# Side chain swaps in a nanobody against thioredoxin domain-containing protein 17

The target is thioredoxin domain-containing protein 17 from Bdelloidea: MTSLVSIEGYEQLKKTLENYGKDKRIFILFSGAKDSQGHSWCPDCVLAEKPVEETVKSSLPSNGIFIECSVGNRASWKDPNCSFRTDPNLRLTNIPTLVEWGTTKRLTESQLLDTEMIKILFEED

The starting binder is a nanobody: QLQLVESGGGLVQAGGSMRLSCAASRNSRVLLFGWHRQAPGKQRELVAKILLDWIKYADSVKGRFTISRDNTKNTVYLQMNSLKVEDTAVYYCAARDSKDGKTYWGQGTQVTVSS

Backbone model:
């Protein structure tokens, strides 16, 4: 399904966002990079994987694009000059964070364990 | 089941203001509150909705109405300013419960704007 995209880092995110027009709703999950076994260094991101995956499968809008974006390793994320933290359109302070690009819709950390919150974020336009 | 208790409403002159309130059951966790209205002979329409910090207004009320919520009281408000005769309708509170994902409705409250 071409509506699910995995990317690594800020530059890939910028490039990927250029691929989509205004007819698409873009949802981006920011998480810590995964190791060779597929596990994120971020424990809260690991906890959110299943609720988010299940809700994407059941409730992502038909015009929705879901992007899973790694913010990099822990050292990069903790750097206060990290582009994900400094970009005025992102200003991330926590991971995991799910946003709908171009809106103020944002869910972070424990909110992402609540499948009804994720479902409502997808459904409410 | 989620229960909604609406208050406010009544008669007001055009140009006036009115505030509606809607309290959800104290044991509920409401993710999405909304206000809808139904004028005589018309279909129910969205007025405003609020999901956490995200707010959407119908075009017809934008700039005149303000939705807000108090999560400690599990209550949503609708401040209606610069009221017009066409705002006359029964106003319904809606809430989407996090426990079951269903939308619940209040009984409605009449707002009548006289010229």
């Amino acid at each position: 399904m071409t509506s699910l995209v995995s990317i690594e880092g800020y530059e890939q995110l910028k490039k990927t966002l250029e691929n989509y027009g205004k007819d698409k709703r873009i949802f981006i999950l920011f998480s810590g990079a995964k190791d060779s076994q597929g596990h994120s260094w971020c424990p809260d991101c690991v906890l959110a994987e299943k609720p988010v995956e299940e809700t994407v499968k059941s409730s992502l809008p038909s015009n929705g694009i879901f992007i899973e974006c790694s913010v990099g390793n822990r050292a990069s994320w903790k750097d206060p000059n990290c582009s994900f933290r400094t970009d005025p359109n992102l200003r991330l302070t926590n991971i995991p964070t799910l946003v709908e690009w171009g809106t103020t819709k944002r869910l972070t950390e424990s909110q992402l364990l609540d499948t009804e919150m994720i479902k409502i974020l997808f459904e409410e336009d | 089941q989620l229960q909604l208790v609406e208050s406010g409403g009544g008669l007001v002159q055009a140009g006036g203001s009115m505030r509606l309130s809607c309290a959800a059951s104290r044991n509920s966790r409401v993710l999405l509150f909304g206000w809808h209205r139904q004028a005589p002979g018309k279909q129910r329409e969205l007025v405003a909705k609020i999901l956490l910090d995200w707010i959407k207004y119908a075009d017809s009320v934008k700039g005149r109405f303000t939705i807000s919520r108090d999560n400690t009281k599990n209550t949503v408000y609708l401040q209606m300013n610069s009221l017009k005769v066409e705002d006359t309708a029964v106003y319904y509170c809606a809430a989407r419960d996090s426990k079951d994902g269903k939308t619940y409705w209040g009984q409605g409250t009449q707002v009548t704007v006289s010229s």

Residues are numbered sequentially along each chain, not by an antibody scheme.

The site lies near the target's C-terminus. A helix presents hydrophobic M117, I120 and L121, beside a strand carrying R106 and L107. Around them sit K105, Q111 and the acidic residues D114, E116, E123, E124 and D125.

The starting nanobody uses all three binding loops. In CDR1, L31 rests against target M117 and I120, and L32 against E124. In CDR2, K49 forms a salt bridge with target E124, L51 meets I120, W54 lies against K105, E124 and D125, and K56 hydrogen bonds to the D125 backbone. In CDR3, R96 touches target I120 and pairs with E123 and E124, close to the like charge of K119.

All structures and outcomes here are computed predictions, not measurements. Each mutant is built on the best design so far and compared with it.

## L32R and W54F

Swapping L32 in CDR1 for arginine and W54 in CDR2 for phenylalanine makes predicted affinity far lower. Both original residues touch target E124, and W54 also reaches K105 and D125. The mutant cannot be placed reliably, so the new charge, the smaller ring or both could be responsible. Neither swap is kept.

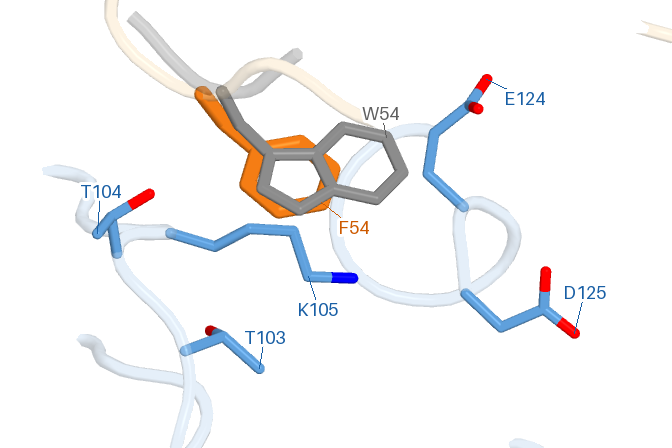
W54F near target T103, T104, K105, E124 and D125, with the old side chain gray, the new one orange and target residues blue. Each close-up shows one of several predicted models, with close polar atoms joined by dashes; the text follows the consensus of the predictions, so the two can differ.

## S98H

With S98H in CDR3, predicted affinity is higher. The serine only grazes target E116, whereas histidine sits against it and hydrogen bonds to D114. A longer polar side chain plausibly suits this acidic edge. Elsewhere, binder L52 gains contact with target M117, and W54 with target T104. This becomes the best design so far.

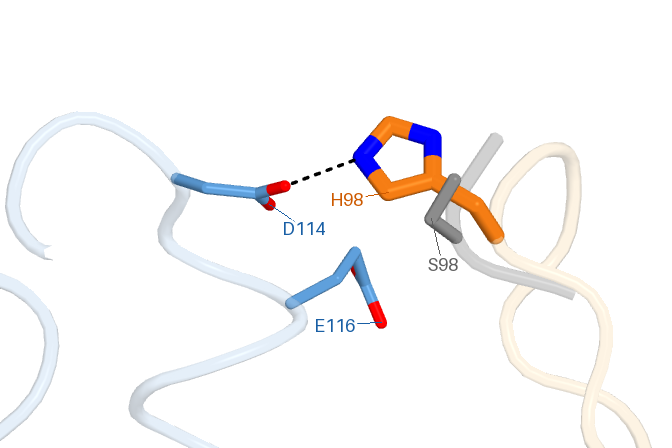
S98H beside target D114 and E116.

## L52S and R96I

Pairing L52S in CDR2 with R96I in CDR3 lowers predicted affinity sharply. Before the swaps, L52 meets target M117, while R96 lies against I120 and forms salt bridges with E123 and E124. Serine offers less hydrophobic surface and isoleucine has no charge, so either could hurt, but the mutant's binding position is uncertain. Both are dropped.

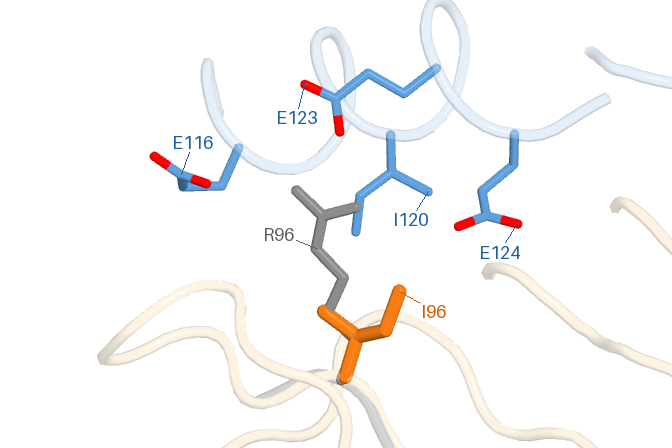
R96I with target E116, I120, E123 and E124.

## K49A and I55R

Predicted affinity is much lower with the CDR2 swaps K49A and I55R. Alanine cannot keep the lysine's salt bridge to target E124, and arginine adds bulk and charge where I55 just brushes target T104. No dependable complex emerges, and the two effects cannot be separated. The S98H design stays ahead.

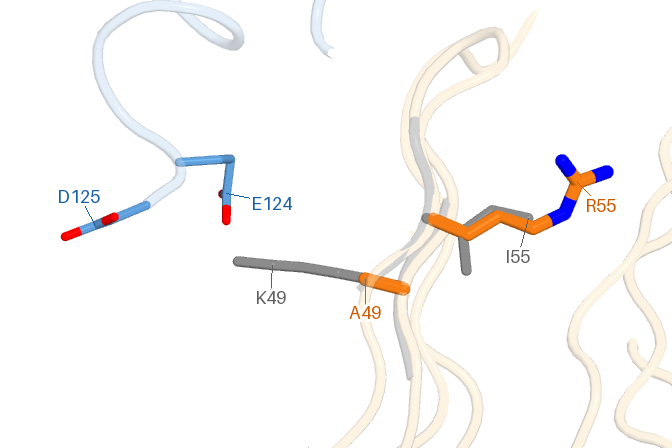
K49A and I55R laid onto the earlier design's pose, with target E124 and D125.

## G101A

G101A adds a methyl group in CDR3, and predicted affinity is lower. Glycine skims target E116, and alanine skims both E116 and K119. Binder L32 gains contact with target I120, but H98 no longer rests against E116. The loop may need glycine's flexibility to position the histidine. G101 stays.

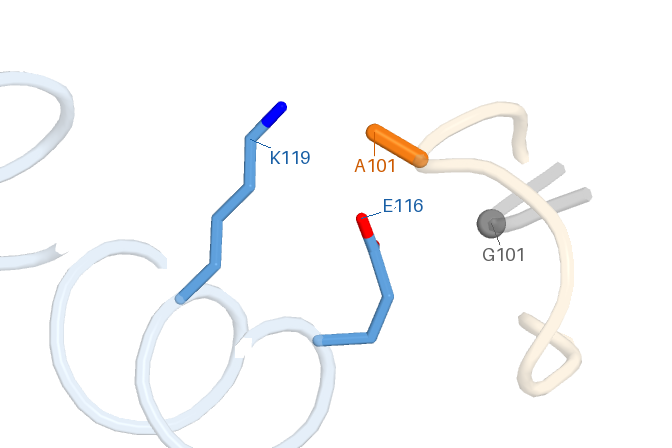
G101A near target E116 and K119.

## L51F

The CDR2 swap L51F gives far higher predicted affinity. Leucine contacts target I120, while phenylalanine spans both M117 and I120. The broader ring probably covers the helix's hydrophobic face more fully, even though binder L52 loses its contact with M117 and W54 its contact with T104. F51 joins H98 in the best design so far.

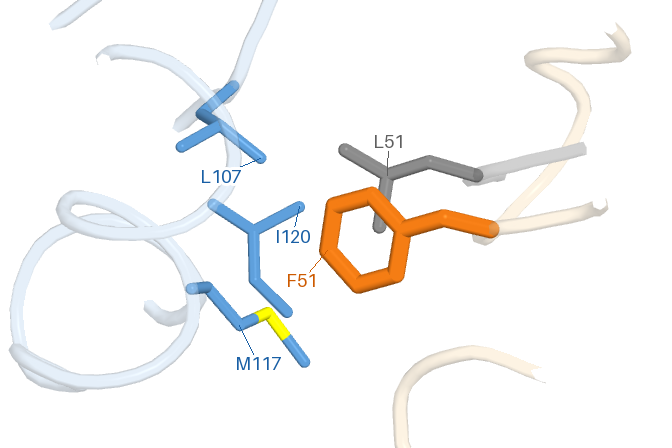
L51F with target L107, M117 and I120.

## W54S

Putting serine in place of W54 in CDR2 leaves predicted affinity far lower. In the best design so far, the tryptophan lies across target K105, R106, L107 and L121. Serine keeps only K105 and adds a hydrogen bond to T104, apparently poor compensation for so much buried surface. W54 is retained.

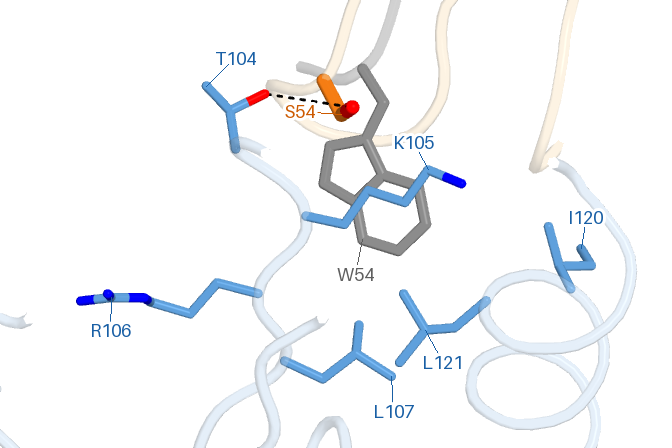
W54S among target T104, K105, R106, L107, I120 and L121.

## F33M and D97Y

Together, F33M in CDR1 and D97Y in CDR3 raise predicted affinity. Neither position touches the target consistently, before or after, and binder L31 loses its contact with target M117, so the contacts do not explain the gain. An effect on loop shape is possible, but neither swap can be credited alone. Both are carried forward.

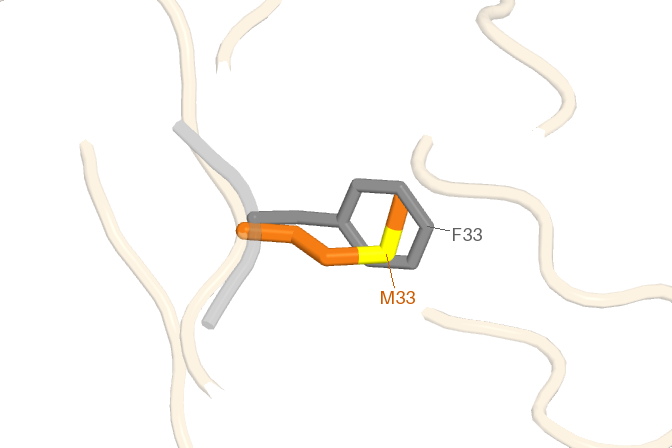
F33M, with no target residue close enough to be drawn.

## L32N and F51W

A mutant carrying L32N in CDR1 and F51W in CDR2 has much lower predicted affinity. Beforehand, L32 makes glancing contact with target I120, and F51 covers M117 and I120. One swap adds polarity and the other bulk, but without a trustworthy model of the complex their contacts are unknown. The pair is set aside.

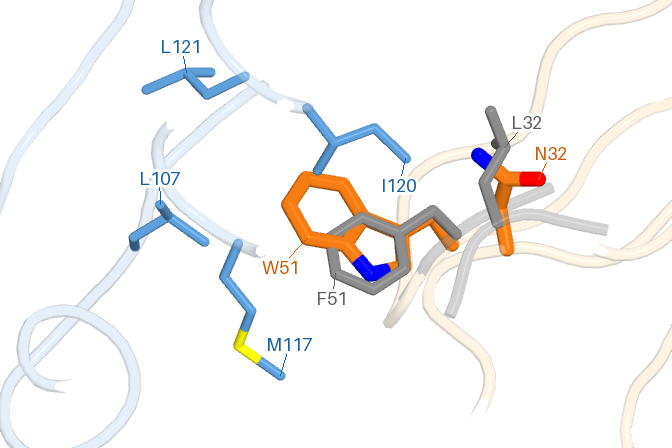
F51W and L32N with target L107, M117, I120 and L121.

## L32N

On its own, L32N also sends predicted affinity far lower, and again the nanobody's placement is uncertain. The leucine's faint contact with target I120 hardly explains such a loss. Asparagine is similar in size but polar, so L32 may give hydrophobic support to the binding loops themselves. Leucine stays.

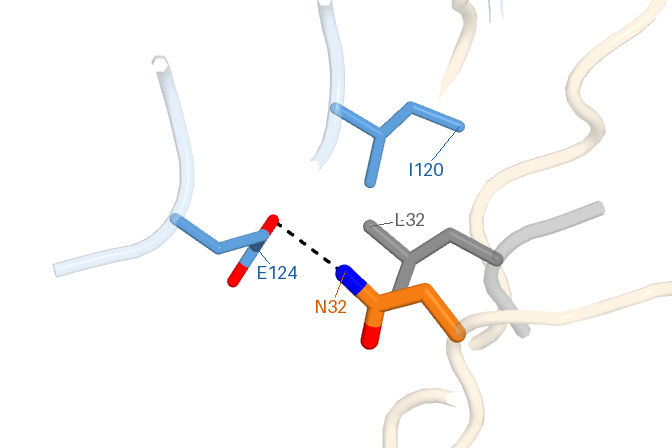
L32N near target I120 and E124.

## F51W

Predicted affinity falls steeply with F51W alone. Tryptophan still meets target M117 and I120, but binder W54 loses its contacts with R106 and I120. Meanwhile binder L32 gains contact with target E124, and K49 and R96 form salt bridges to it. The larger ring may crowd W54 out of position, a cost the new charge pairs do not seem to repay. F51 is kept.

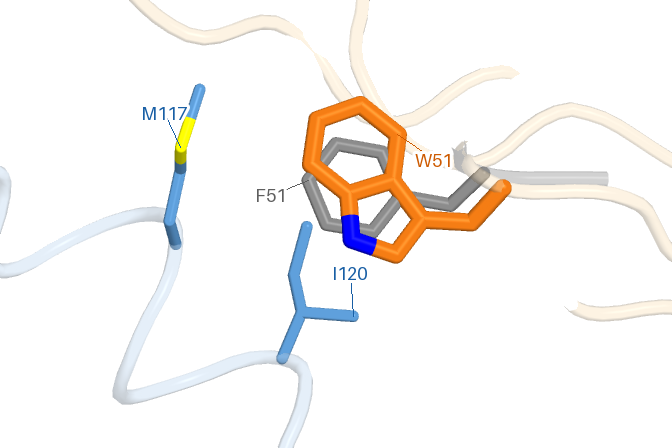
F51W against target M117 and I120.

## H98Y

Tyrosine in place of H98 in CDR3 lowers predicted affinity. Its ring rests against target D114 and E116, but the histidine's hydrogen bond to D114 is gone, and binder W54 loses contact with target R106. That polar bond probably matters more here than extra ring surface. Histidine remains.

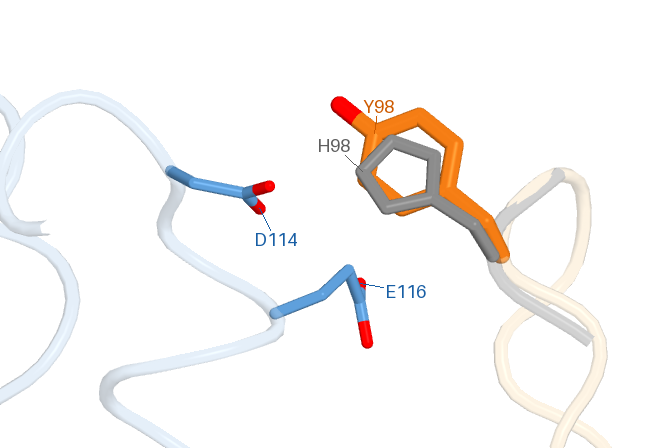
H98Y beside target D114 and E116.

## W54D

With W54D in CDR2, predicted affinity is far lower. Tryptophan now spans target K105, R106, L107, I120 and L121. Aspartate keeps K105 and hydrogen bonds to T104, including through the backbone, but gives up the hydrophobic contacts.

The whole nanobody shifts, suggesting that W54 helps set its orientation. Binder R29 loses a salt bridge to target D114, L31 leaves E116, and F51 trades M117 for L121, while binder L32 and K49 pick up E124. The swap is discarded.

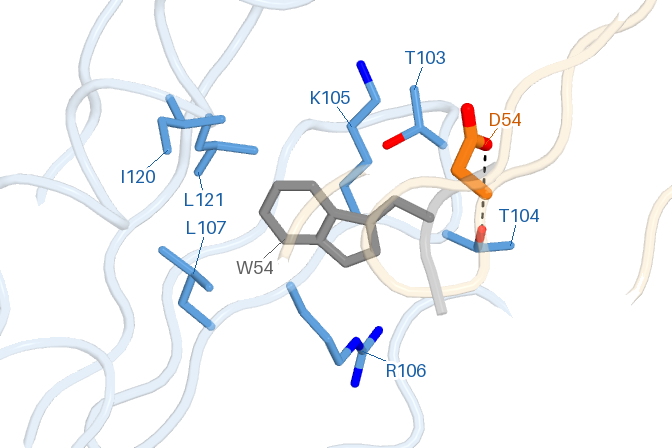
W54D among target T103, T104, K105, R106, L107, I120 and L121.

## L52S

Taken alone, the CDR2 swap L52S brings a large drop in predicted affinity. Leucine lightly brushes target L107 and Q111, serine brushes only Q111, and binder L31 regains target M117. These small changes do not account for the size of the loss, though L52 may brace the loop that carries F51 and W54. The leucine is retained.

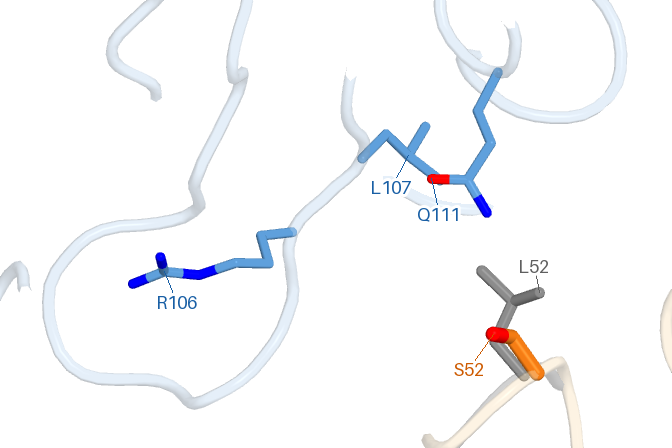
L52S near target R106, L107 and Q111.

## H98W

The CDR3 mutant H98W has lower predicted affinity. Where histidine hydrogen bonds to target D114 and sits against E116, tryptophan makes only marginal contact with either. As with tyrosine, a bigger ring seems unable to reproduce the histidine's fit. H98 stays.

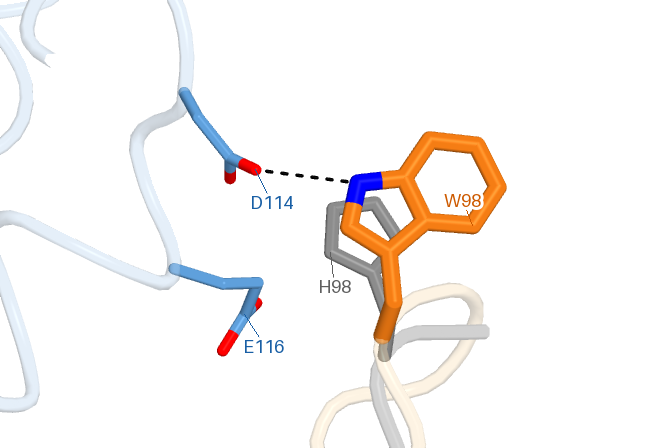
H98W beside target D114 and E116.

## W54F

W54F by itself makes predicted affinity much lower. Phenylalanine keeps this CDR2 position against target K105 but loses R106, L107, I120 and L121. Binder L31 regains target M117, and L32 and K49 regain E124, without making up the difference. An aromatic ring alone appears insufficient, perhaps because the site needs the reach of tryptophan's fused rings. The swap is not kept.

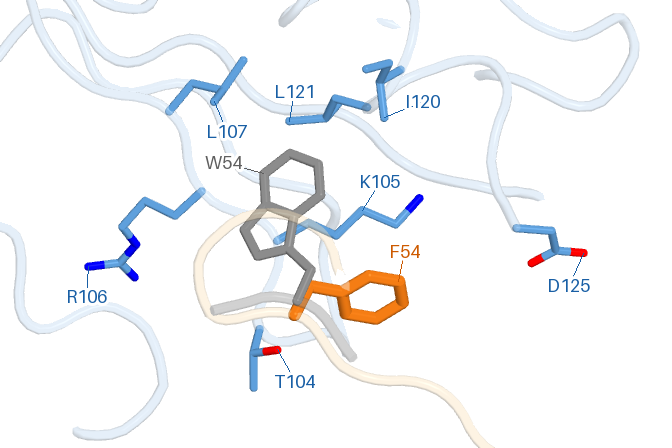
W54F among target T104, K105, R106, L107, I120, L121 and D125.

## The design with F33M, L51F, D97Y and S98H

The best design overall carries these four swaps: QLQLVESGGGLVQAGGSMRLSCAASRNSRVLLMGWHRQAPGKQRELVAKIFLDWIKYADSVKGRFTISRDNTKNTVYLQMNSLKVEDTAVYYCAARYHKDGKTYWGQGTQVTVSS

Its predicted affinity is far higher than the starting nanobody's, and its interface is modelled with confidence.

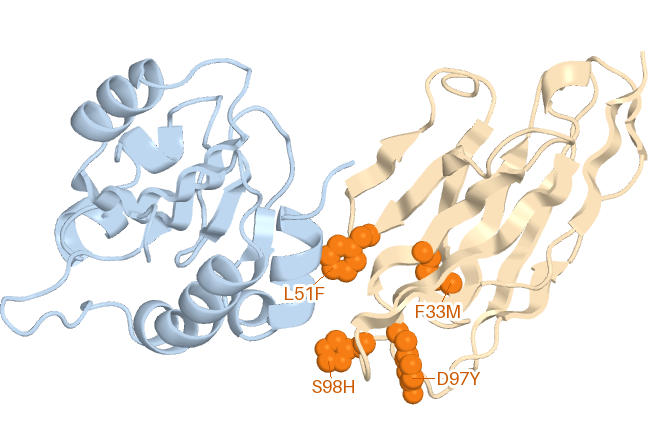
The whole final complex, with the target pale blue, the binder pale orange and the side chains that differ from the start as orange spheres.

## What this target wants from a binder

The predictions favor closely fitted aromatic side chains over the target's L107, M117, I120 and L121. At binder position 51, phenylalanine does far better than either leucine or tryptophan. At position 54, tryptophan reaches from the strand to the helix, and serine, aspartate and phenylalanine all fall well short. Binder L31 adds cover over target E116 and I120.

Around this patch, the favored design meets acidic residues with basic or hydrogen-bonding ones. Binder R29 pairs with target D114, R96 pairs with E123, and K56 lies against D125, though none is tested by a single swap. At position 98, histidine bonds to target D114 and outranks serine, tyrosine and tryptophan.

The predictions also favor keeping binder L32, L52 and G101 despite their light contacts, along with M33 and Y97 as a pair. They argue against polar replacements for those leucines, and against trading W54's hydrophobic contacts for hydrogen bonds to target T104 or salt bridges to E124.